# Minibinder design against a cyanobacterial CobQ/CobB/MinD/ParA protein

The target was a CobQ/CobB/MinD/ParA nucleotide protein from Cyanophyceae, possibly a single domain of it.

Target sequence: MPVISFCNQKGGCGKTTAAVHFAFWLHRKRKKVHFIDADAQASGSFWMSALANVIPTSKIIDANDLIEQLPVLAENYAFVVVDGAPNVTESTRAILCLSNVSVTPIQPTGLDLHSASEAIRLIKSAQKISGGLPLPAIFLSRAAKNTRLKNEALAFLNEIPGVNLLKTVIHNRQAIADSFSQDTTVWSMKGAKEAAEEFDSLCQEIWSLLK

Its largely helical site combined nonpolar residues (Ile67, Ala94, Cys97, Leu98, Ile129) with charged ones (Glu90, Arg93, Arg121, Lys128). A 94-residue minibinder approached it with helices 1 and 3.

Starting binder: PSGPDRRRERRRLGTMRVPAPILMIAVRIMKARDTLTERAELARARDRFSGDLADTKALARELRVDDSPKVQMLLRNADALMRELQGDVDRASN

Here is the predicted structure of the unmutated complex.
């Protein structure tokens, strides 16, 4: 029933990776999950097909189609995971209006930290029509191991009112990049223990918002 | 498939016919508020969406879903967005 969307206005932030991994985390918990690829680049659909389509996947990009089809999918599956468009579009707004939780990955750079405020503004606009949903969640993505820059970014994000800053930080790791190219997830790769632990922690926090 | 399950599915699909237009109007109001700055543009958007919303309210009555709690909530929230758009018109410069 819950709809979980992954959205950001800036590409390269790990949006699709997080969406695919959360869908697989739910699948590994034996939940009936549907994945929606709302990105014209179709990276999520390609990844899911390379994973033998064990998670039913639909490409739905048009806002009218999303508004009509997403509620029907939510009735037929325990969870629907949406990989949103990389730009602010009618589809982005429709996805947010139809989501229970919206997850926004943010890189710890100045320009990407500014994009967090815009993402939250869009979510708050969607809440006005939907009756208070989605619940906004943000996390630091593609972080370097430099703790000073990471802590400065967390301090900045922690001051944004009305958003759930997740405690998990997804660090920049070759295993994460390799998971896409190797047609797999971090949980099925040798040498990906730290990435797998981070995604387990991230997915557990998102799960806690779904109750 | 027949019986109660099919009737429940048809009722659910019927009650979804009206929420979709309301939501699409709301999405377009939000986009207009974010992207339009000139009074004439905002006023044209306001007039268009006001007409679309009135048509959707008439449809809700015709389909007898105007008493649905979800439809009522969406219409109230769309009306509030229209008032915000009117405020934008009032504040805008030419």
């Amino acid at each position: 029933m819950p709809v979980i969307s992954f959205c950001n206005q800036k590409g390269g932030c790990g949006k699709t990776t997080a969406a695919v991994h959360f869908a697989f985390w739910l699948h590994r918990k034996r939940k009936k999950v549907h994945f929606i690829d709302a990105d014209a680049q179709a990276s999520g659909s390609f990844w899911m097909s390379a994973l033998a389509n064990v998670i039913p996947t639909s490409k739905i990009i048009d806002a009218n189609d999303l508004i009509e089809q997403l509620p029907v999918l939510a009735e037929n599956y325990a969870f629907v995971v949406v990989d949103g468009a990389p730009n602010v579009t009618e589809s982005t707004r429709a996805i947010l209006c139809l989501s229970n939780v919206s997850v926004t990955p943010i890189q710890p750079t100045g320009l990407d930290l500014h994009s967090a405020s815009e993402a939250i503004r869009l979510i708050k606009s969607a809440q006005k029509i939907s009756g208070g949903l989605p619940l906004p969640a943000i996390f630091l993505s593609r972080a370097a191991k430099n703790t000073r820059l990471k802590n400065e970014a967390l301090a900045f994000l922690n001051e944004i009112p009305g958003v759930n800053l997740l405690k998990t930080v997804i660090h920049n790791r070759q295993a994460i990049a390799d998971s896409f190219s190797q047609d797999t997830t971090v949980w099925s790769m040798k040498g990906a223990k730290e990435a797998a632990e981070e995604f387990d922690s991230l997915c557990q926090e998102i799960w806690s918002l779904l109750k | 498939p027949s019986g109660p399950d099919r009737r429940r599915e048809r009722r659910r699909l019927g009650t979804m016919r009206v929420p979709a237009p309301i939501l699409m109007i709301a999405v377009r109001i939000m986009k207009a508020r974010d992207t339009l700055t000139e009074r004439a543009e905002l006023a044209r958007a306001r007039d268009r969406f006001s007409g679309d919303l009135a048509d959707t309210k008439a449809l809700a009555r015709e389909l007898r879903v105007d008493d649905s709690p979800k439809v009522q909530m969406l219409l109230r929230n769309a009306d509030a967005l229209m008032r915000e758009l009117q405020g934008d018109v009032d504040r805008a410069s030419n």

All structures and binding outcomes here were computed, and none was measured.

## Trial 1: L23Q/D34E

In binder helix 1, Leu23 packed against target Ile67, while Asp34 formed salt bridges with target Arg93 and Arg121. The predicted verdict on L23Q/D34E was a severely impaired binder. No reliable bound arrangement emerged. Glutamine may have suited the nonpolar surface poorly, or the longer glutamate may have misplaced its charge.

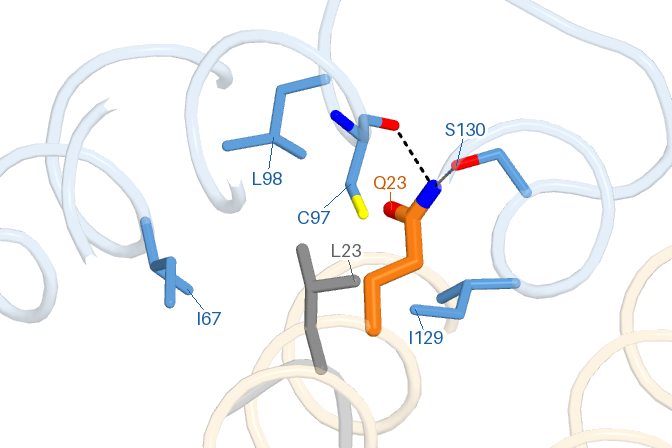
L23Q near target Ile67, Cys97, Leu98 and Ile129, with the old side chain gray, the new orange and target residues blue. Here and below, any dashes link polar atoms that lie close in one sampled model; the discussion ignores those that don't recur across predictions.

## Trial 2: K31N

Binder Lys31, in helix 1, lay against target Glu90 and Arg93. For K31N, predicted binding was higher, and it became the running best. Asn31 kept only the Glu90 contact. Binder Leu81 gained target Lys128, while binder Arg28 lost its salt bridge to Glu90. Removing a positive charge beside Arg93 plausibly outweighed that loss.

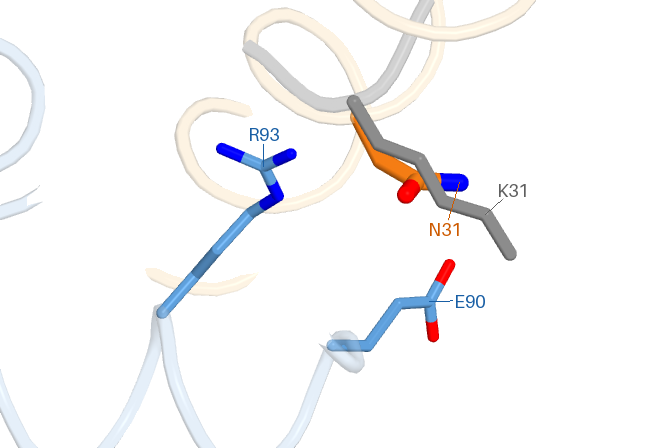
K31N with target Glu90 and Arg93.

## Trial 3: V27H

Binder Val27, in helix 1, nestled against target Glu90, Arg93 and Ala94. As I read the prediction, V27H was a large loss for binding. The complex could not be modelled with confidence, probably because a bulkier, polar ring did not fit valine's space.

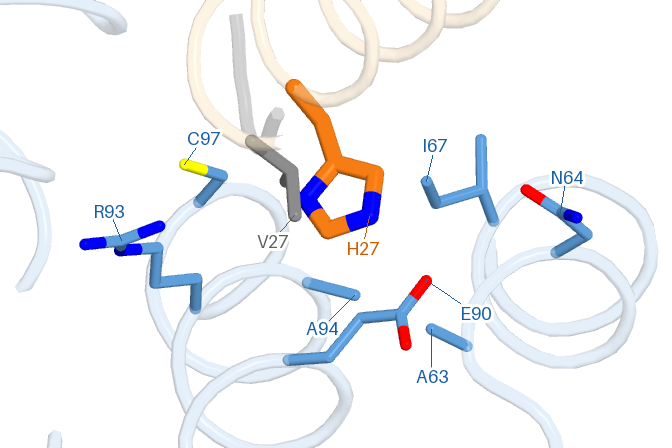
V27H with target residues including Glu90, Arg93 and Ala94.

## Trial 4: M73K/L81F

In binder helix 3, Met73 grazed target Ser130 and Gly131, and Leu81 rested on target Lys128. M73K/L81F was predicted to be an impaired binder. Lys73 made no lasting contact, while Phe81 reached both Lys128 and Ile129. Helix 1 gained some contacts, but binder Val27 lost target Ala94 and Met30 lost target Ser125. Either substitution may have shifted how the helices sat.

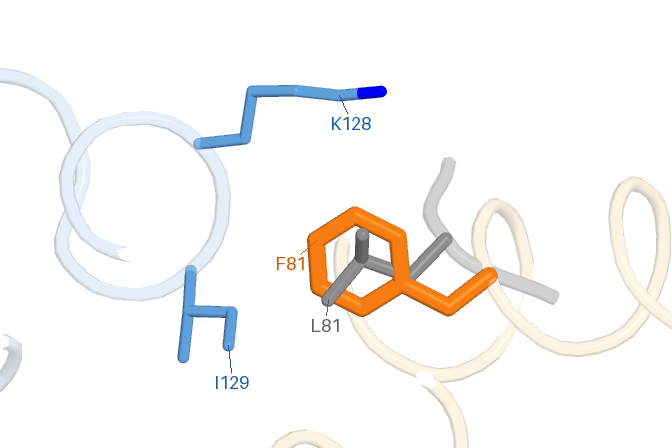
L81F with target Lys128 and Ile129.

## Trial 5: L74W

Binder Leu74, in helix 3, packed against target Ile129. For L74W, modelled binding was lower. Trp74 touched Ser130 as well as Ile129, and binder Leu23 gained target Cys97 and Leu98. These added contacts did not explain the decline, though the large ring may have been awkward to accommodate.

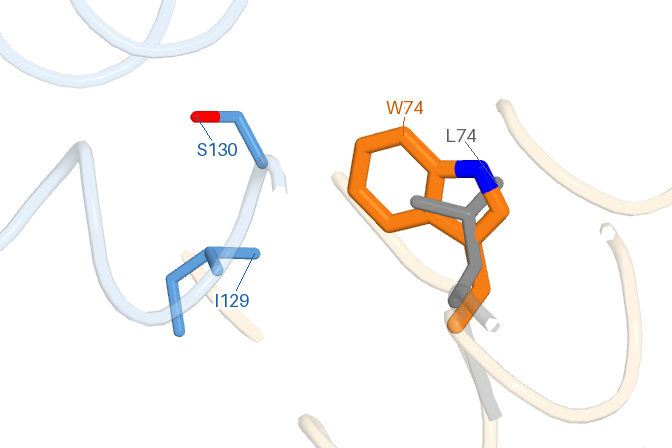
L74W with target Ile129 and Ser130.

## Trial 6: L74I/A78Q

Binder Leu74 lay on target Ile129, which Ala78, a turn further along, only brushed. I read L74I/A78Q as a predicted loss for binding. Ile74 kept its contact, but Gln78 had no stable partner, and binder Leu23 lost Ile129 while gaining Leu98. Isoleucine's different branching or glutamine's polar bulk could have disturbed the packing.

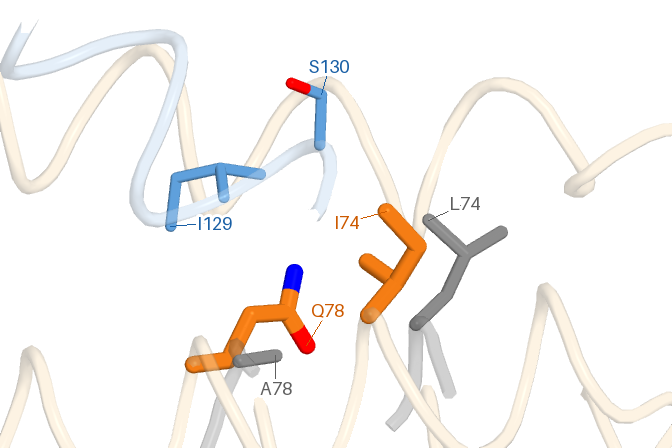
L74I/A78Q with target Ile129 and Ser130.

## Trial 7: M16R/P21L

Neither Met16 nor Pro21, in binder helix 1, consistently touched the target in the running best. The computed verdict on M16R/P21L was an improved binder, and both substitutions were carried forward with K31N. The new residues made no steady contact either. Binder Arg33 no longer sat near the like-charged target Lys128, although Leu23 lost target Ile129 and Leu81 lost Lys128. Replacing proline may have steadied the helix, but neither substitution was tried alone.

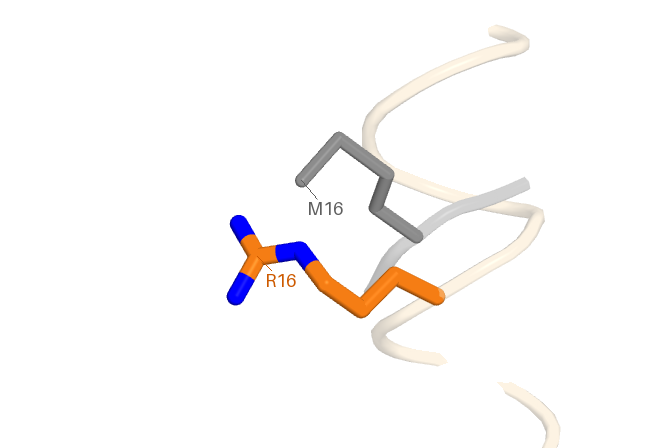
M16R, with no target residue close enough to draw.

## Trial 8: S2T

Binder Ser2 sat in the N-terminal loop without a regular target partner. For S2T, predicted binding held steady, so the running best stood. Thr2 also stayed off the interface, where an added methyl group presumably mattered little.

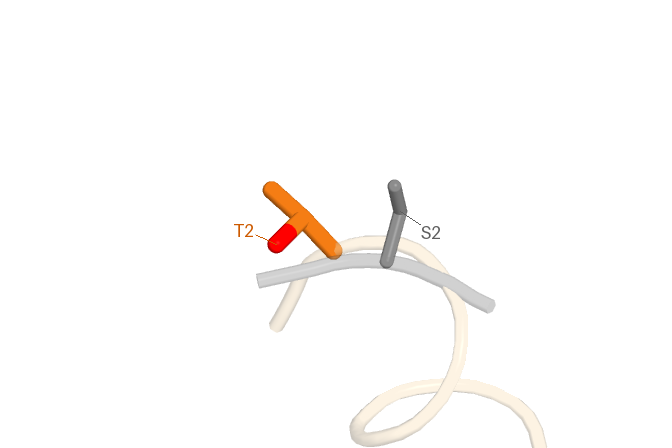
S2T, with no target residue within drawing range.

## Trial 9: E41S/R64N

Binder Glu41, in helix 2, and Arg64, in a loop, had no persistent target contacts. To my eye, E41S/R64N was a non-event for predicted binding and was not kept. Neither neutral replacement engaged the target, suggesting that these charges contributed little.

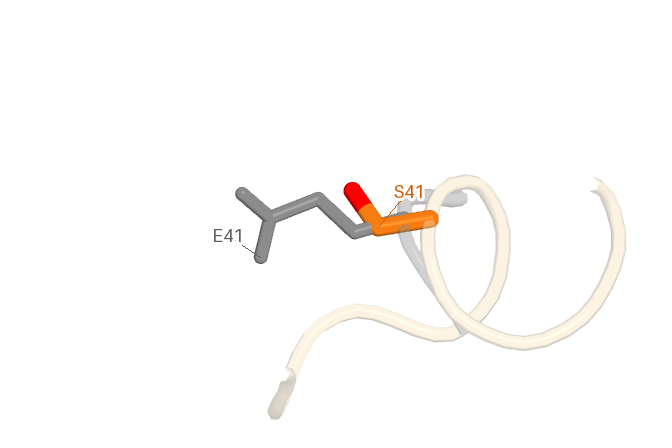
E41S, with no target residue near enough to show.

## Trial 10: L23H/N77Y

Binder Leu23 now packed against target Ile67, Cys97 and Leu98. Asn77, in helix 3, lay against target Lys128 and Ile129 and hydrogen-bonded to their backbone. The predicted verdict on L23H/N77Y was a greatly impaired binder. His23 touched Ile67 and Ile129 but left Cys97 and Leu98. Tyr77 retained only packing on Ile129, and binder Met73 and Leu81 lost contacts too. Poorer nonpolar packing, the missing hydrogen bonds or both were likely responsible.

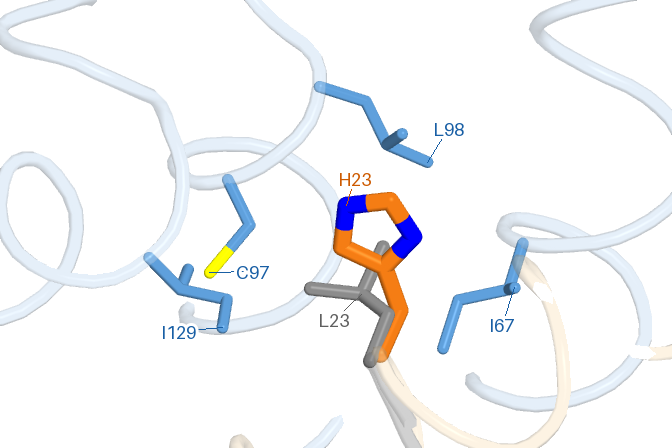
L23H with target Ile67, Cys97, Leu98 and Ile129.

## Trial 11: L23A/A78D

Binder Leu23 covered the target's Ile67, Cys97 and Leu98 patch, and Ala78 skimmed target Ile129. For L23A/A78D, predicted binding was far lower. No dependable complex formed in the model. Alanine probably left the patch unfilled, and aspartate may have brought a charge too near nonpolar Ile129, but their effects could not be separated.

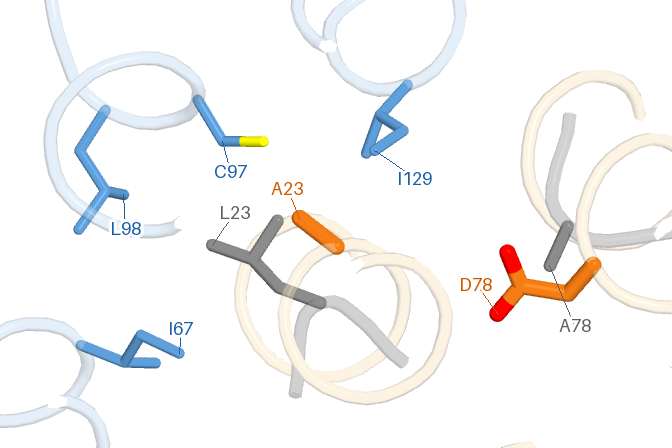
L23A/A78D with target Ile67, Cys97, Leu98 and Ile129.

## Trial 12: R48E/R64N

Binder Arg48, in helix 2, and the loop residue Arg64 lacked steady target partners. I saw R48E/R64N as making no real difference to predicted binding, and the running best remained. Neither new residue engaged the target, which likely explained why even a charge reversal was tolerated.

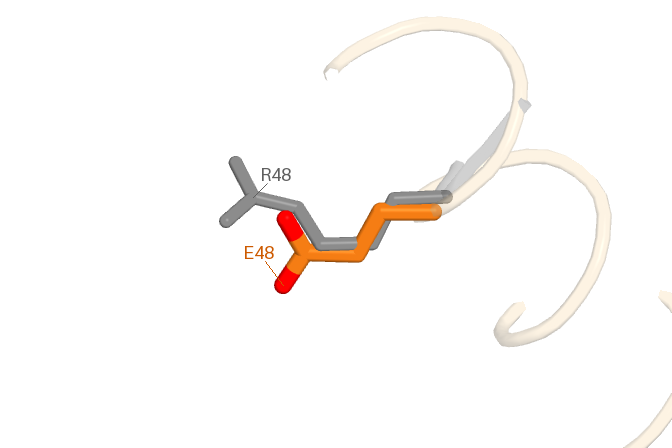
R48E, with no target residue close enough to appear.

## Trial 13: M24K/Q72V

Binder Met24, in helix 1, spanned target Ala63, Asn64, Ile67 and Glu90, while Gln72, in helix 3, had no stable contact. M24K/Q72V came out as an equivalent binder in the prediction and was not adopted. Lys24 kept Asn64 and Ile67, gave up Ala63 and Glu90, and formed a salt bridge with target Glu68. Val72 stayed clear. The new charge pair brought no evident net benefit.

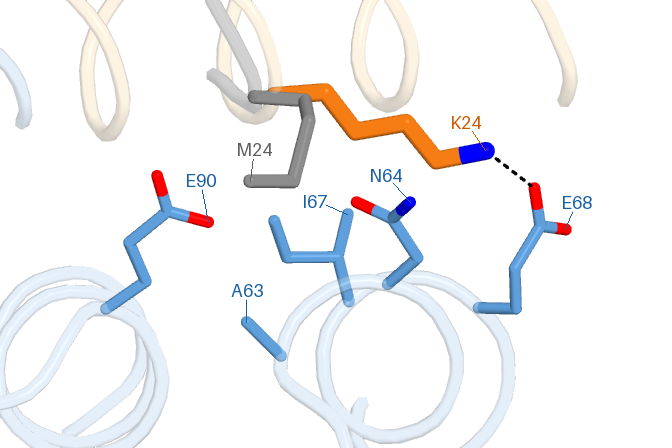
M24K with target Ala63, Asn64, Ile67, Glu68 and Glu90.

## Trial 14: M24T

This trial altered only binder Met24, which lay across target Ala63, Asn64, Ile67 and Glu90. For M24T, computed binding was about level, leaving the running best in place. The shorter Thr24 merely grazed Asn64 and Ile67, so methionine's broad contact was apparently dispensable.

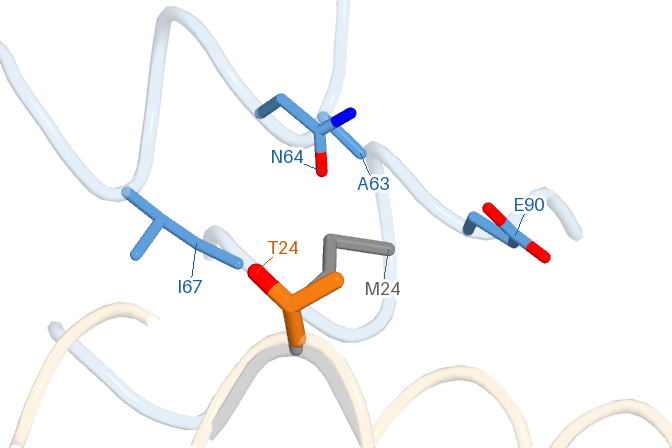
M24T with target Ala63, Asn64, Ile67 and Glu90.

## Trial 15: M24L/A26R

Binder Met24 reached from target Ala63 to Glu90, and nearby Ala26 packed against target Ile129. In my reading, M24L/A26R was a large predicted loss for binding. Leu24 kept its contacts except Glu90. Arg26 packed on Ile129 and hydrogen-bonded to its backbone, and binder Arg28 regained its Glu90 salt bridge. However, binder Val27 lost target Ala94, Met73 lost Ser130, and Asn77 lost its hydrogen bond to Lys128. Given the tolerance at position 24, crowding by arginine was the likelier cause, though unproven.

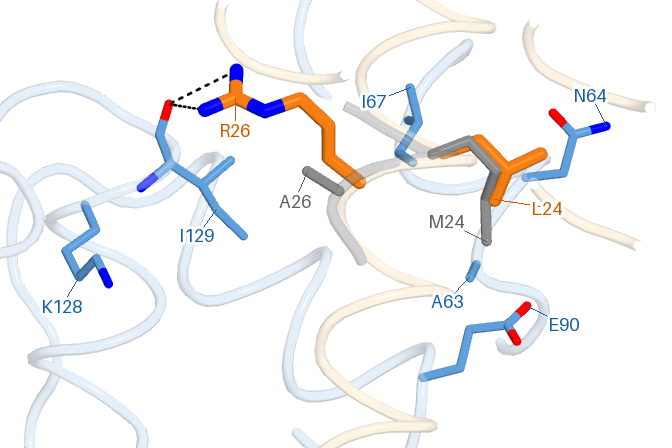
M24L/A26R with target residues including Ile67, Glu90, Lys128 and Ile129.

## The best design

The overall best, from trial 7, carried M16R/P21L/K31N. Its interface was modelled confidently, and its predicted binding was far better than the starting design's.

Final binder: PSGPDRRRERRRLGTRRVPALILMIAVRIMNARDTLTERAELARARDRFSGDLADTKALARELRVDDSPKVQMLLRNADALMRELQGDVDRASN

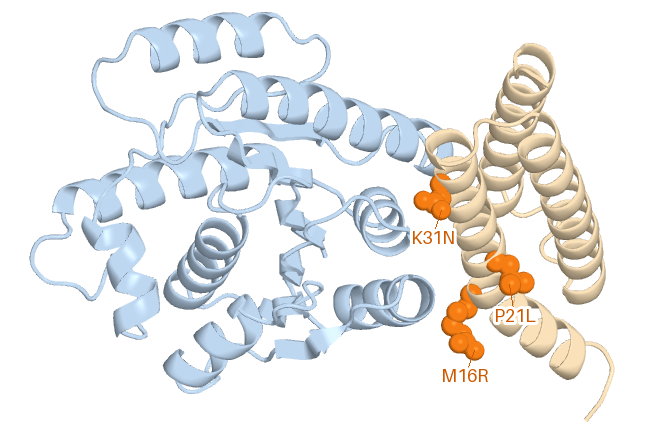
The final complex, with the target pale blue, the binder pale orange and side chains differing from the start as orange spheres.

## What the target wanted

The predictions favored compact nonpolar side chains at the center: binder Leu23 on target Ile67, Cys97 and Leu98, Val27 against Ala94, and Ala26 and Leu74 on Ile129, joined there by Met30 and Leu81. Around them, binder Asn77 bonded to the target backbone, Asp34 paired with Arg93 and Arg121, and Glu84 paired with Lys128. Neutral asparagine was preferred to lysine at binder position 31, and the Arg16/Leu21 pair helped, apparently indirectly. Position 24 and the outlying positions 2, 41, 48, 64 and 72 tolerated change.

The clearest substitutions to avoid were histidine at 27 and tryptophan at 74. Evidence from paired substitutions also argued, less firmly, against polar or small residues at 23, arginine at 26, larger polar residues at 78, M73K/L81F, and replacing Asp34 or Asn77. Extra contacts alone did not reliably improve predicted binding.